# Designing a nanobody against a cupin protein

The target is a cupin domain-containing protein from Nocardioides pantholopis, possibly a single domain of it.

Target sequence: MDPLLSAQLLADLPPVEVAPGVVRRSLFSSDRLTAWVIDFEPGSRWPEVDHHGEEERYFVLSGELIEDGQRIPAGSYVRWAAGSSHQPSSEVGARILGHNVVGPHS

Starting nanobody, numbered sequentially along the chain: QVQLVETGGGSVQAGDSLTLSCAASERIPNLPNMGWYRQVPGKEREPVAALFTSSGTTNYADSVEGRFTISRDNAKNTMYLRMSSLKPEDTAVYYCAAVVAYSLSDVYQYWGQGTQVTVSS

Predicted starting complex, target first:
């Protein structure tokens, strides 16, 4: 078995524009974990309130994200409890790398 | 489970108009974002027009802006691409697509099989 399962350049992954200026790329998806990167252009916003059943975590790789009126700069690691809601946006642009983890009793 | 079916393609002359339709096999919940893409054989599929249903925003590729109009009839689960002032360069297979984003982790994209548009000089 080859211990290296994958190595992919982010730019080669299929972009999906979910709202004007908001592009999502899937890194990995299974029934236990999803991993993704989202790019926000300046002034953009996730299209609806994000309702997630799983714990959601992301690292702000660049720029600055806005959540519930709070500015979250690059270098931040953010955790959202399972079953919570939020709607991320960015005034200056941002790239976030995140994942959602399915618990034993999610 | 959701199928998108494009219709309205065909052969026309430069300067003509054509309207493409994209019908969904069943209602897609949560007002999906909708779009049209096109592909010339041997080239990558490229975006043509998009309708972001939550905001009502439309976006067009530079090459078609002012000539193409995307629209939607929610009562019929149908999206349209009205193409006017067609050029030979618009010759391609046209695909419709729908994107539903329930959460940052739950994003689904649906594609149709495509419809050919051929524009003769």
């Amino acid at each position: 078995m080859d211990p290296l399962l994958s190595a992919q350049l982010l730019a080669d992954l299929p972009p999906v524009e979910v709202a004007p200026g908001v592009v999502r790329r899937s890194l990995f998806s299974s029934d236990r974990l999803t991993a993704w990167v989202i790019d926000f252009e300046p002034g953009s916003r996730w299209p609806e309130v994000d309702h997630h059943g799983e714990e959601e975590r992301y690292f702000v790789l660049s720029g600055e994200l806005i959540e519930d009126g709070q500015r979250i700069p690059a270098g931040s690691y953010v955790r959202w409890a399972a079953g919570s809601s939020h709607q991320p946006s960015s005034e200056v642009g941002a790239r976030i790398l995140g994942h959602n983890v399915v618990g034993p009793h999610s | 489970q959701v199928q998108l079916v494009e219709t309205g393609g065909g052969s026309v002359q430069a300067g003509d108009s054509l309207t493409l339709s994209c019908a969904a096999s069943e209602r897609i919940p949560n007002l999906p974002n909708m779009g049209w893409y096109r592909q010339v054989p041997g080239k990558e599929r490229e975006p043509v027009a998009a309708l972001f249903t939550s905001s009502g925003t439309t976006n067009y590729a530079d090459s078609v802006e002012g000539r193409f109009t995307i629209s939607r009839d929610n009562a019929k689960n149908t999206m349209y691409l009205r193409m006017s002032s067609l050029k030979p360069e618009d010759t391609a297979v046209y695909y419709c697509a729908a994107v539903v984003a329930y959460s940052l982790s739950d994003v689904y994209q649906y594609w149709g099989q495509g419809t050919q548009v051929t524009v003769s000089s």

All structures and binding outcomes here come from computation, not from experiment.

## 1. F52→W and L104→Y

The nanobody's F52, in CDR2, lies against target residues E17, V18, A19 and P20. Its L104, in CDR3, sits in a pocket formed by the target's W36, I38, W46, D50, E56 and P88, with backbone hydrogen bonds to R24 and D50. This design enlarges both side chains, and it scores far below the starting sequence.

W52 keeps the same neighbors, while Y104 also reaches the target's Y58, H86 and I96. However, binder T57 leaves target P20, binder S105 loses its backbone bond to R24, and binder D106 approaches the like-charged target E54. The bulkier pair may shift the nanobody unfavorably. The starting sequence remains the parent.

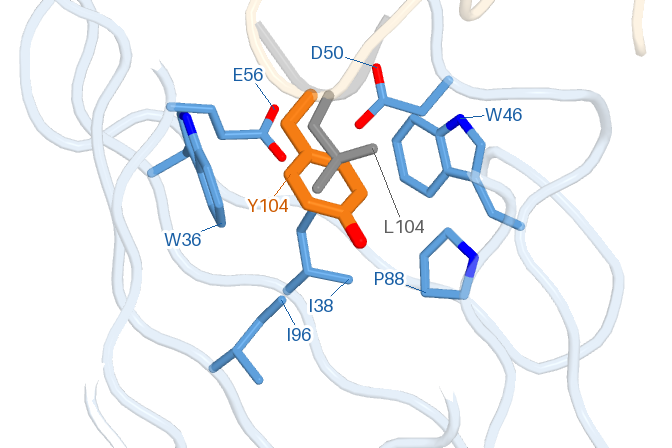
L104→Y among target W36, I38, W46 and I96, with the old side chain in gray, the new one in orange and the target in blue. Each close-up shows one of several predicted models, with close polar atoms joined by dashes; the text follows the consensus of the predictions, so the two can differ.

## 2. F52→N and S103→D

Binder F52 covers the target's E17–P20 stretch, and S103, in CDR3, only grazes target W46, D50 and H51. The two substitutions are predicted to destabilize the complex greatly.

No reliable binding position emerges, so the parent is kept. Asparagine lacks the broad nonpolar face of phenylalanine, and aspartate would bring negative charge near the target's D50. Either could be responsible.

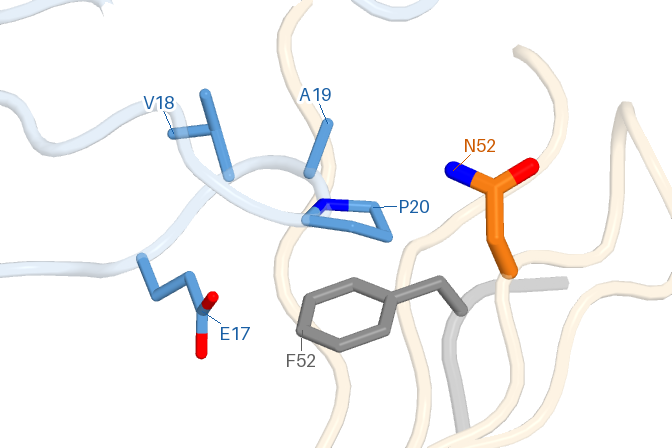
F52→N beside target E17, V18, A19 and P20.

## 3. S54→G, L104→M and V107→L

In CDR2, S54 brushes target P47 and E48. L104 occupies the pocket, and V107, also in CDR3, rests on target V18, R24 and W46. The design scores below the parent and is dropped.

G54 has no lasting contact, M104 exchanges target E56 for H86, and L107 retains only R24. Binder S103 gains target H52, but A101 leaves V18 and S105 loses its bond to R24. Poorer packing around V18 is a plausible cause.

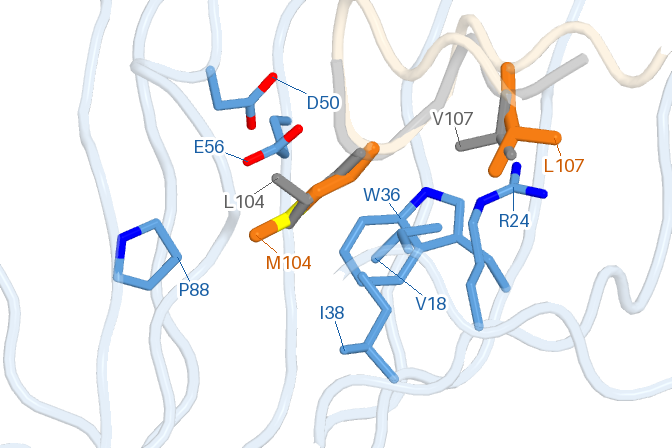
L104→M and V107→L with target V18, R24, W36 and I38.

## 4. L104→Q and V107→I

These substitutions replace the pocket leucine and the valine that touches target V18, R24 and W46. The result scores far below the parent, which stands.

The nanobody cannot be placed with confidence. Burying a polar amide among the target's W36, I38 and W46 is probably costly, although the extra carbon at 107 may also interfere.

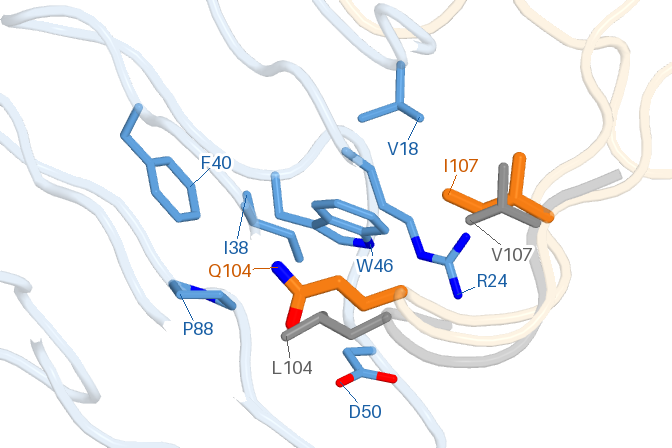
L104→Q and V107→I, overlaid on the parent's pose, near target V18, R24, I38 and W46.

## 5. F52→G and S103→T

This design removes the ring that lies on target E17–P20 and adds a methyl group to S103, which skims target W46, D50 and H51. A large destabilization is predicted, and neither substitution is kept.

The binding geometry becomes uncertain. Losing the whole side chain at 52 seems the likelier cause, though threonine's branching could also strain CDR3.

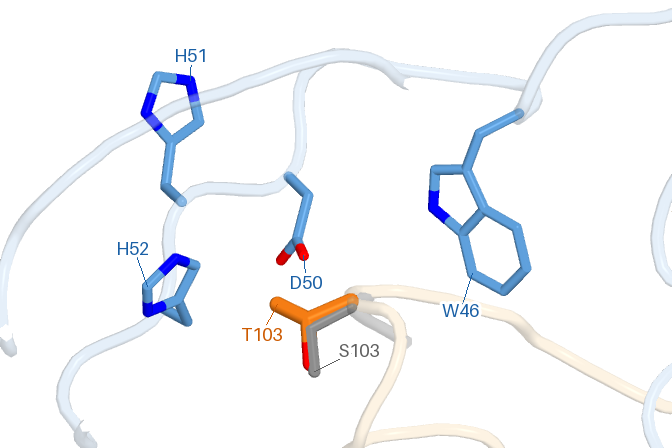
S103→T near target W46, D50, H51 and H52.

## 6. F52→E and L104→A

Binder F52 on the E17–P20 stretch and L104 in the W36 pocket are replaced together. Their replacements score far below the parent and are discarded.

No dependable complex is modelled. Glutamate would put a negative charge beside target E17, while alanine would leave much of the pocket empty.

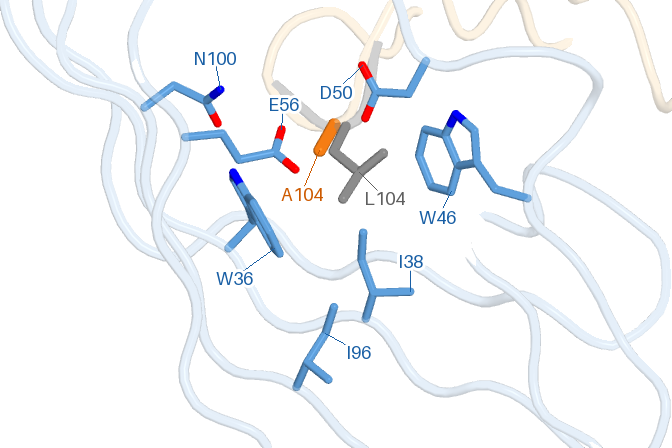
L104→A among target W36, I38, W46 and I96.

## 7. P32→A, L104→F and S105→G

P32, in CDR1, has no steady contact with the target. L104 sits in the pocket, and its neighbor S105 touches target N100 and makes a backbone hydrogen bond to R24. Together, the substitutions are predicted to stabilize the complex, and this design becomes the parent sequence.

A32 now packs against target V18. F104 keeps leucine's contacts and adds Y58, H86 and I96, while the G105 backbone bonds to N100. Binder N33 moves its hydrogen bond from the backbone of target V18 to that of E17, and binder S103 meets H52.

Removing proline and introducing glycine may let both loops settle better, but no single substitution can be credited. Y104 reached the same pocket residues in design 1, so a longer reach does not ensure a gain.

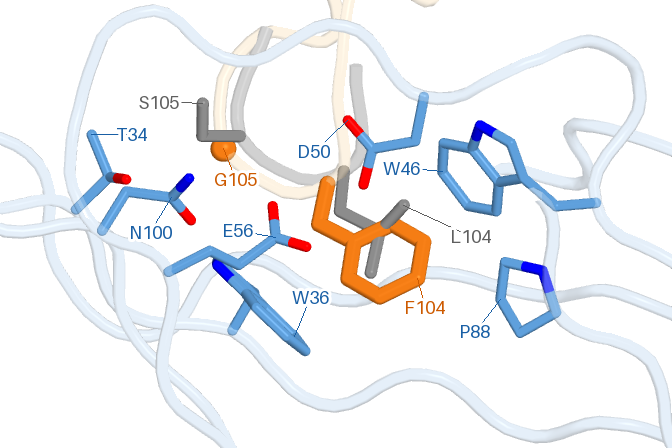
L104→F and S105→G with target T34, W36, W46 and N100.

## 8. S54→H and T57→V

In the new parent, binder S54 hydrogen-bonds to the backbone of target P47, and T57, also in CDR2, touches P20. The design scores about level with the parent, which is retained.

H54 trades the hydrogen bond for packing against P47 and E48, and V57 stays on P20. Both positions appear tolerant, unless opposing effects cancel.

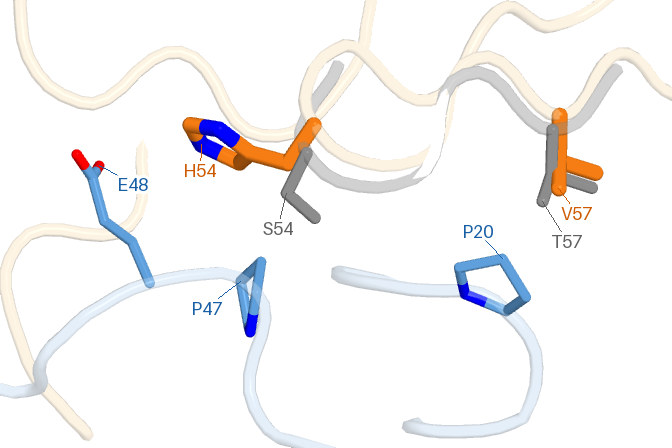
S54→H and T57→V beside target P20, P47 and E48.

## 9. F52→R and V107→Q

Binder F52 and V107 both touch target V18, with V107 also contacting R24 and W46. Replacing them with long polar side chains is predicted to destabilize the complex severely, so the parent stays.

No trustworthy arrangement is found. Arginine could in principle pair with target E17, but any such benefit seems outweighed by the loss of nonpolar cover around V18.

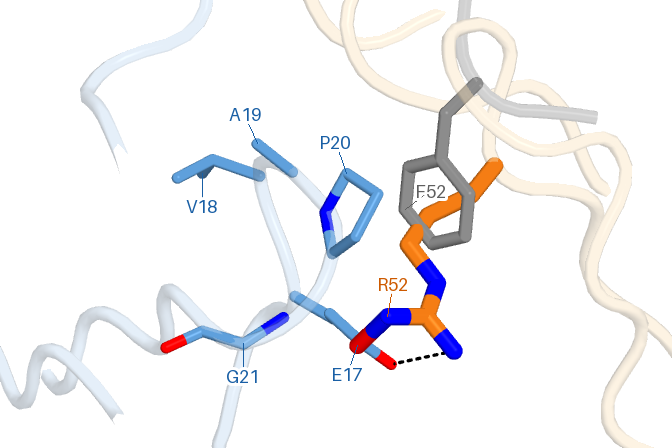
F52→R beside target E17, V18, A19 and P20.

## 10. S55→G and S103→I

S55, in CDR2, makes only glancing contact with target P20, while S103 rests against target H52. This pair scores below the parent and is set aside.

G55 makes no steady contact, and I103 lies against target G53 instead of H52. Next door, binder F104 loses both its packing and its backbone bond to D50, bonding to E56 instead. The branched isoleucine may displace the tip of CDR3.

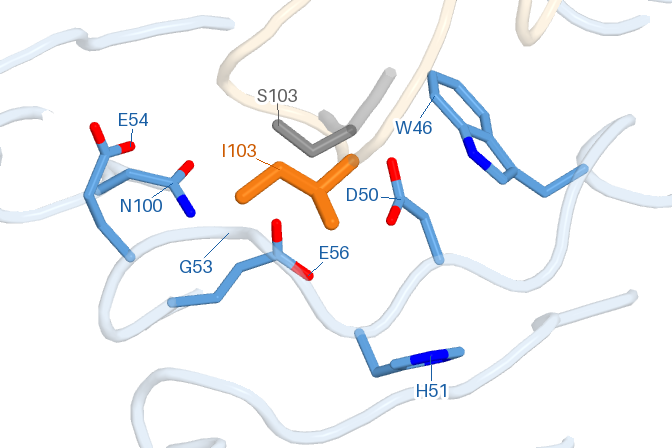
S103→I near target D50, H51, G53 and E56.

## 11. S54→G and S55→A

Two CDR2 serines lose their hydroxyl groups: S54, which bonds to the backbone of target P47, and S55, which skims P20. Predicted stability is essentially unchanged, and the parent is kept.

G54 only brushes P47, and A55 has no persistent contact. The hydrogen bond probably contributes little, perhaps because water can satisfy the same groups.

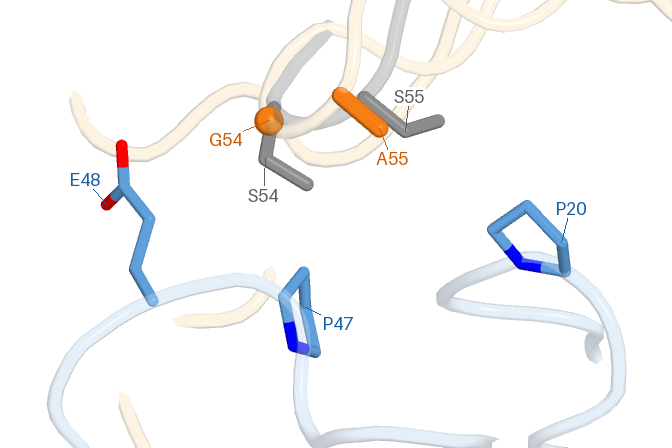
S54→G and S55→A near target P20, P47 and E48.

## 12. S103→T, G105→V and V107→I

Three CDR3 residues grow: S103 against target H52, G105 with its backbone bond to N100, and V107 on V18, R24 and W46. The design falls far below the parent in score and is not carried forward.

Its position on the target is unresolved. All three new side chains branch close to the backbone, which may keep the loop from adopting the shape that fits the pocket.

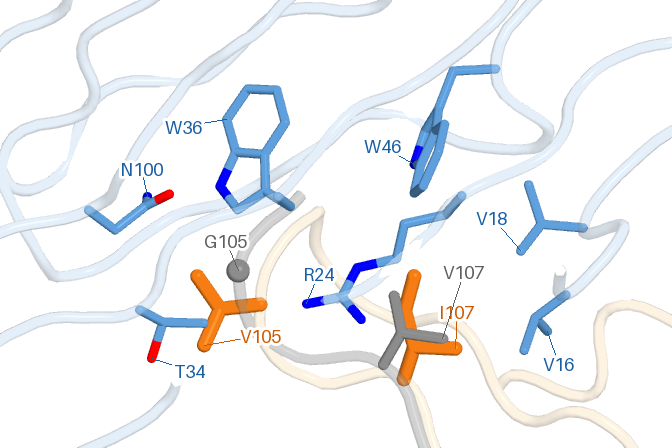
G105→V and V107→I with target V18, R24, T34, W46 and N100.

## 13. S103→I and F104→D

Binder S103 contacts target H52, and F104 extends through the pocket to Y58 and I96. These substitutions are predicted to destabilize the complex strongly, leaving the parent in place.

The modelling yields no convincing complex. I103 still allowed one in design 10, which casts suspicion on aspartate. Its charge would face nonpolar walls and the target's acidic D50 and E56.

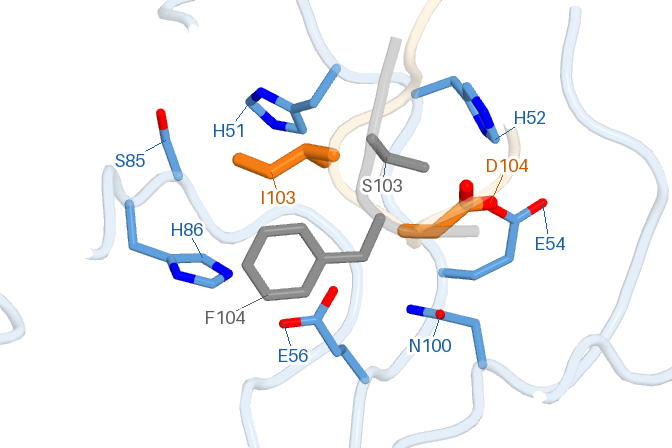
S103→I and F104→D near target H51, H52, E54 and E56.

## 14. T57→V and F104→L

Binder T57 touches target P20, and F104, whose backbone bonds to R24 and D50, returns to the original leucine. The design scores above the parent and takes its place.

V57 remains on P20. L104 gives up Y58 and I96 but holds the other pocket contacts. The binder's G105 backbone now bonds to target R24 and T34, and S54 bonds to E48. Leucine may seat the loop better, although valine's nonpolar contact with proline could contribute too.

Because position 104 is back where it began, the gain over the start belongs collectively to A32, V57 and G105.

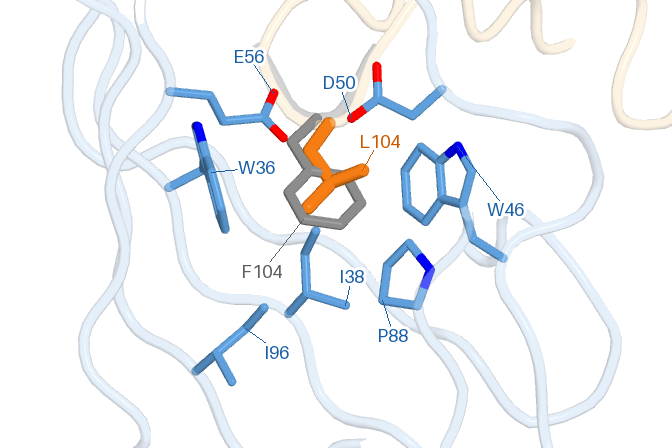
F104→L among target W36, I38, W46, P88 and I96.

## 15. N33→A and Y102→R

N33, in CDR1, hydrogen-bonds to the backbone of target E17, while Y102, in CDR3, lightly touches target D50 and H51. The pair is predicted to stabilize the complex, and both substitutions enter the parent sequence.

A33 only grazes E17, R102 remains at the fringe of D50 and H51, and binder V107 regains packing on V18. These contacts do not readily explain the improvement. Arginine may be attracted to the acidic surface nearby, but no salt bridge appears.

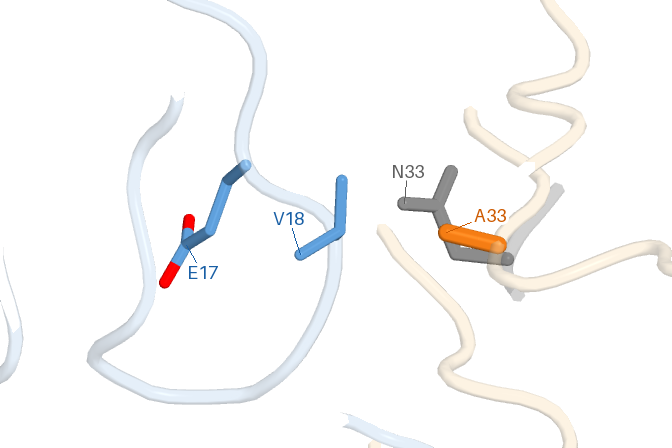
N33→A beside target E17 and V18.

## 16. F52→Y and S55→I

Binder F52, on target E17–P20, gains a hydroxyl group, and S55, at the edge of P20, becomes larger and nonpolar. The design scores below the parent, so neither substitution is adopted.

Y52 keeps its packing and adds a hydrogen bond to E17. I55 settles on P20 as binder V57 leaves it. Binder S54, V99 and Q109 also gain packing on target E48, V18 and V16, respectively. Displacing V57 or partly burying the hydroxyl may offset these additions, but the contacts give no clear answer.

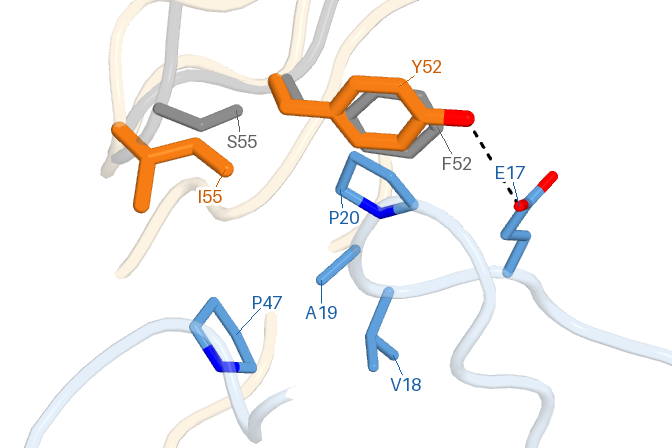
F52→Y and S55→I beside target E17, V18, A19 and P20.

## 17. A101→S and L104→I

A101, in CDR3, just reaches target W46, and L104 contacts the pocket from W36 to H86 and P88. The substitutions are predicted to destabilize the complex, and the parent stands.

S101 remains marginal, while I104 keeps the backbone bonds but loses H86. Isoleucine branches earlier than leucine and may fit less well, although the added hydroxyl at 101 could share the cost.

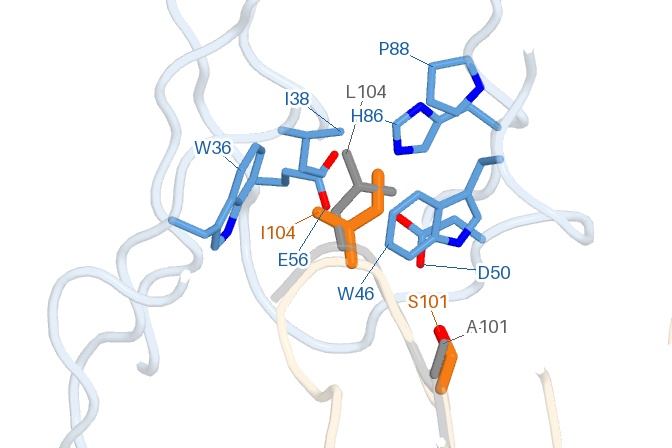
A101→S and L104→I with target W36, I38, W46 and H86.

## What the predictions favor

Design 15 is the best overall and scores far above the start, with a confidently modelled interface. It carries P32→A, N33→A, T57→V, Y102→R and S105→G.

Final sequence: QVQLVETGGGSVQAGDSLTLSCAASERIPNLAAMGWYRQVPGKEREPVAALFTSSGVTNYADSVEGRFTISRDNAKNTMYLRMSSLKPEDTAVYYCAAVVARSLGDVYQYWGQGTQVTVSS

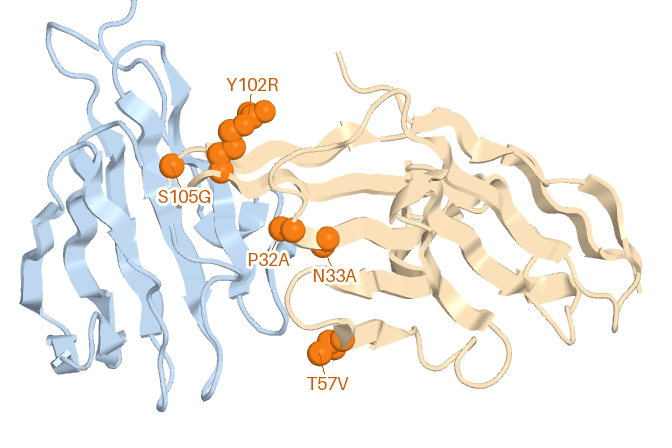
The final complex, with the target in pale blue, the nanobody in pale orange and side chains that differ from the start as orange spheres.

The predictions favor a nonpolar side chain at binder position 104, in the target pocket lined by W36, I38, W46 and P88, with backbone bonds to R24 and D50. Leucine appears in the best design, and phenylalanine is also accommodated. Around it, the preferred CDR3 has serine at 103 against target H52, glycine at 105 bonding to R24 and T34, and valine at 107 on V18, R24 and W46.

The other main patch is the target's V16–P20 stretch. It favors phenylalanine at binder position 52, supported by small nonpolar residues: A32 on V18, V57 on P20 and V99 on V16. Binder positions 54 and 55 tolerate some variation, and A33 and R102 are favored as a pair despite little direct contact.

The predictions argue against replacing F52, putting tiny, polar or charged residues at 104, and enlarging 103, 105 or 107. Each of these was tested alongside other substitutions, so the individual preferences remain inferences. Extra contacts alone are a poor guide to predicted stability on this target.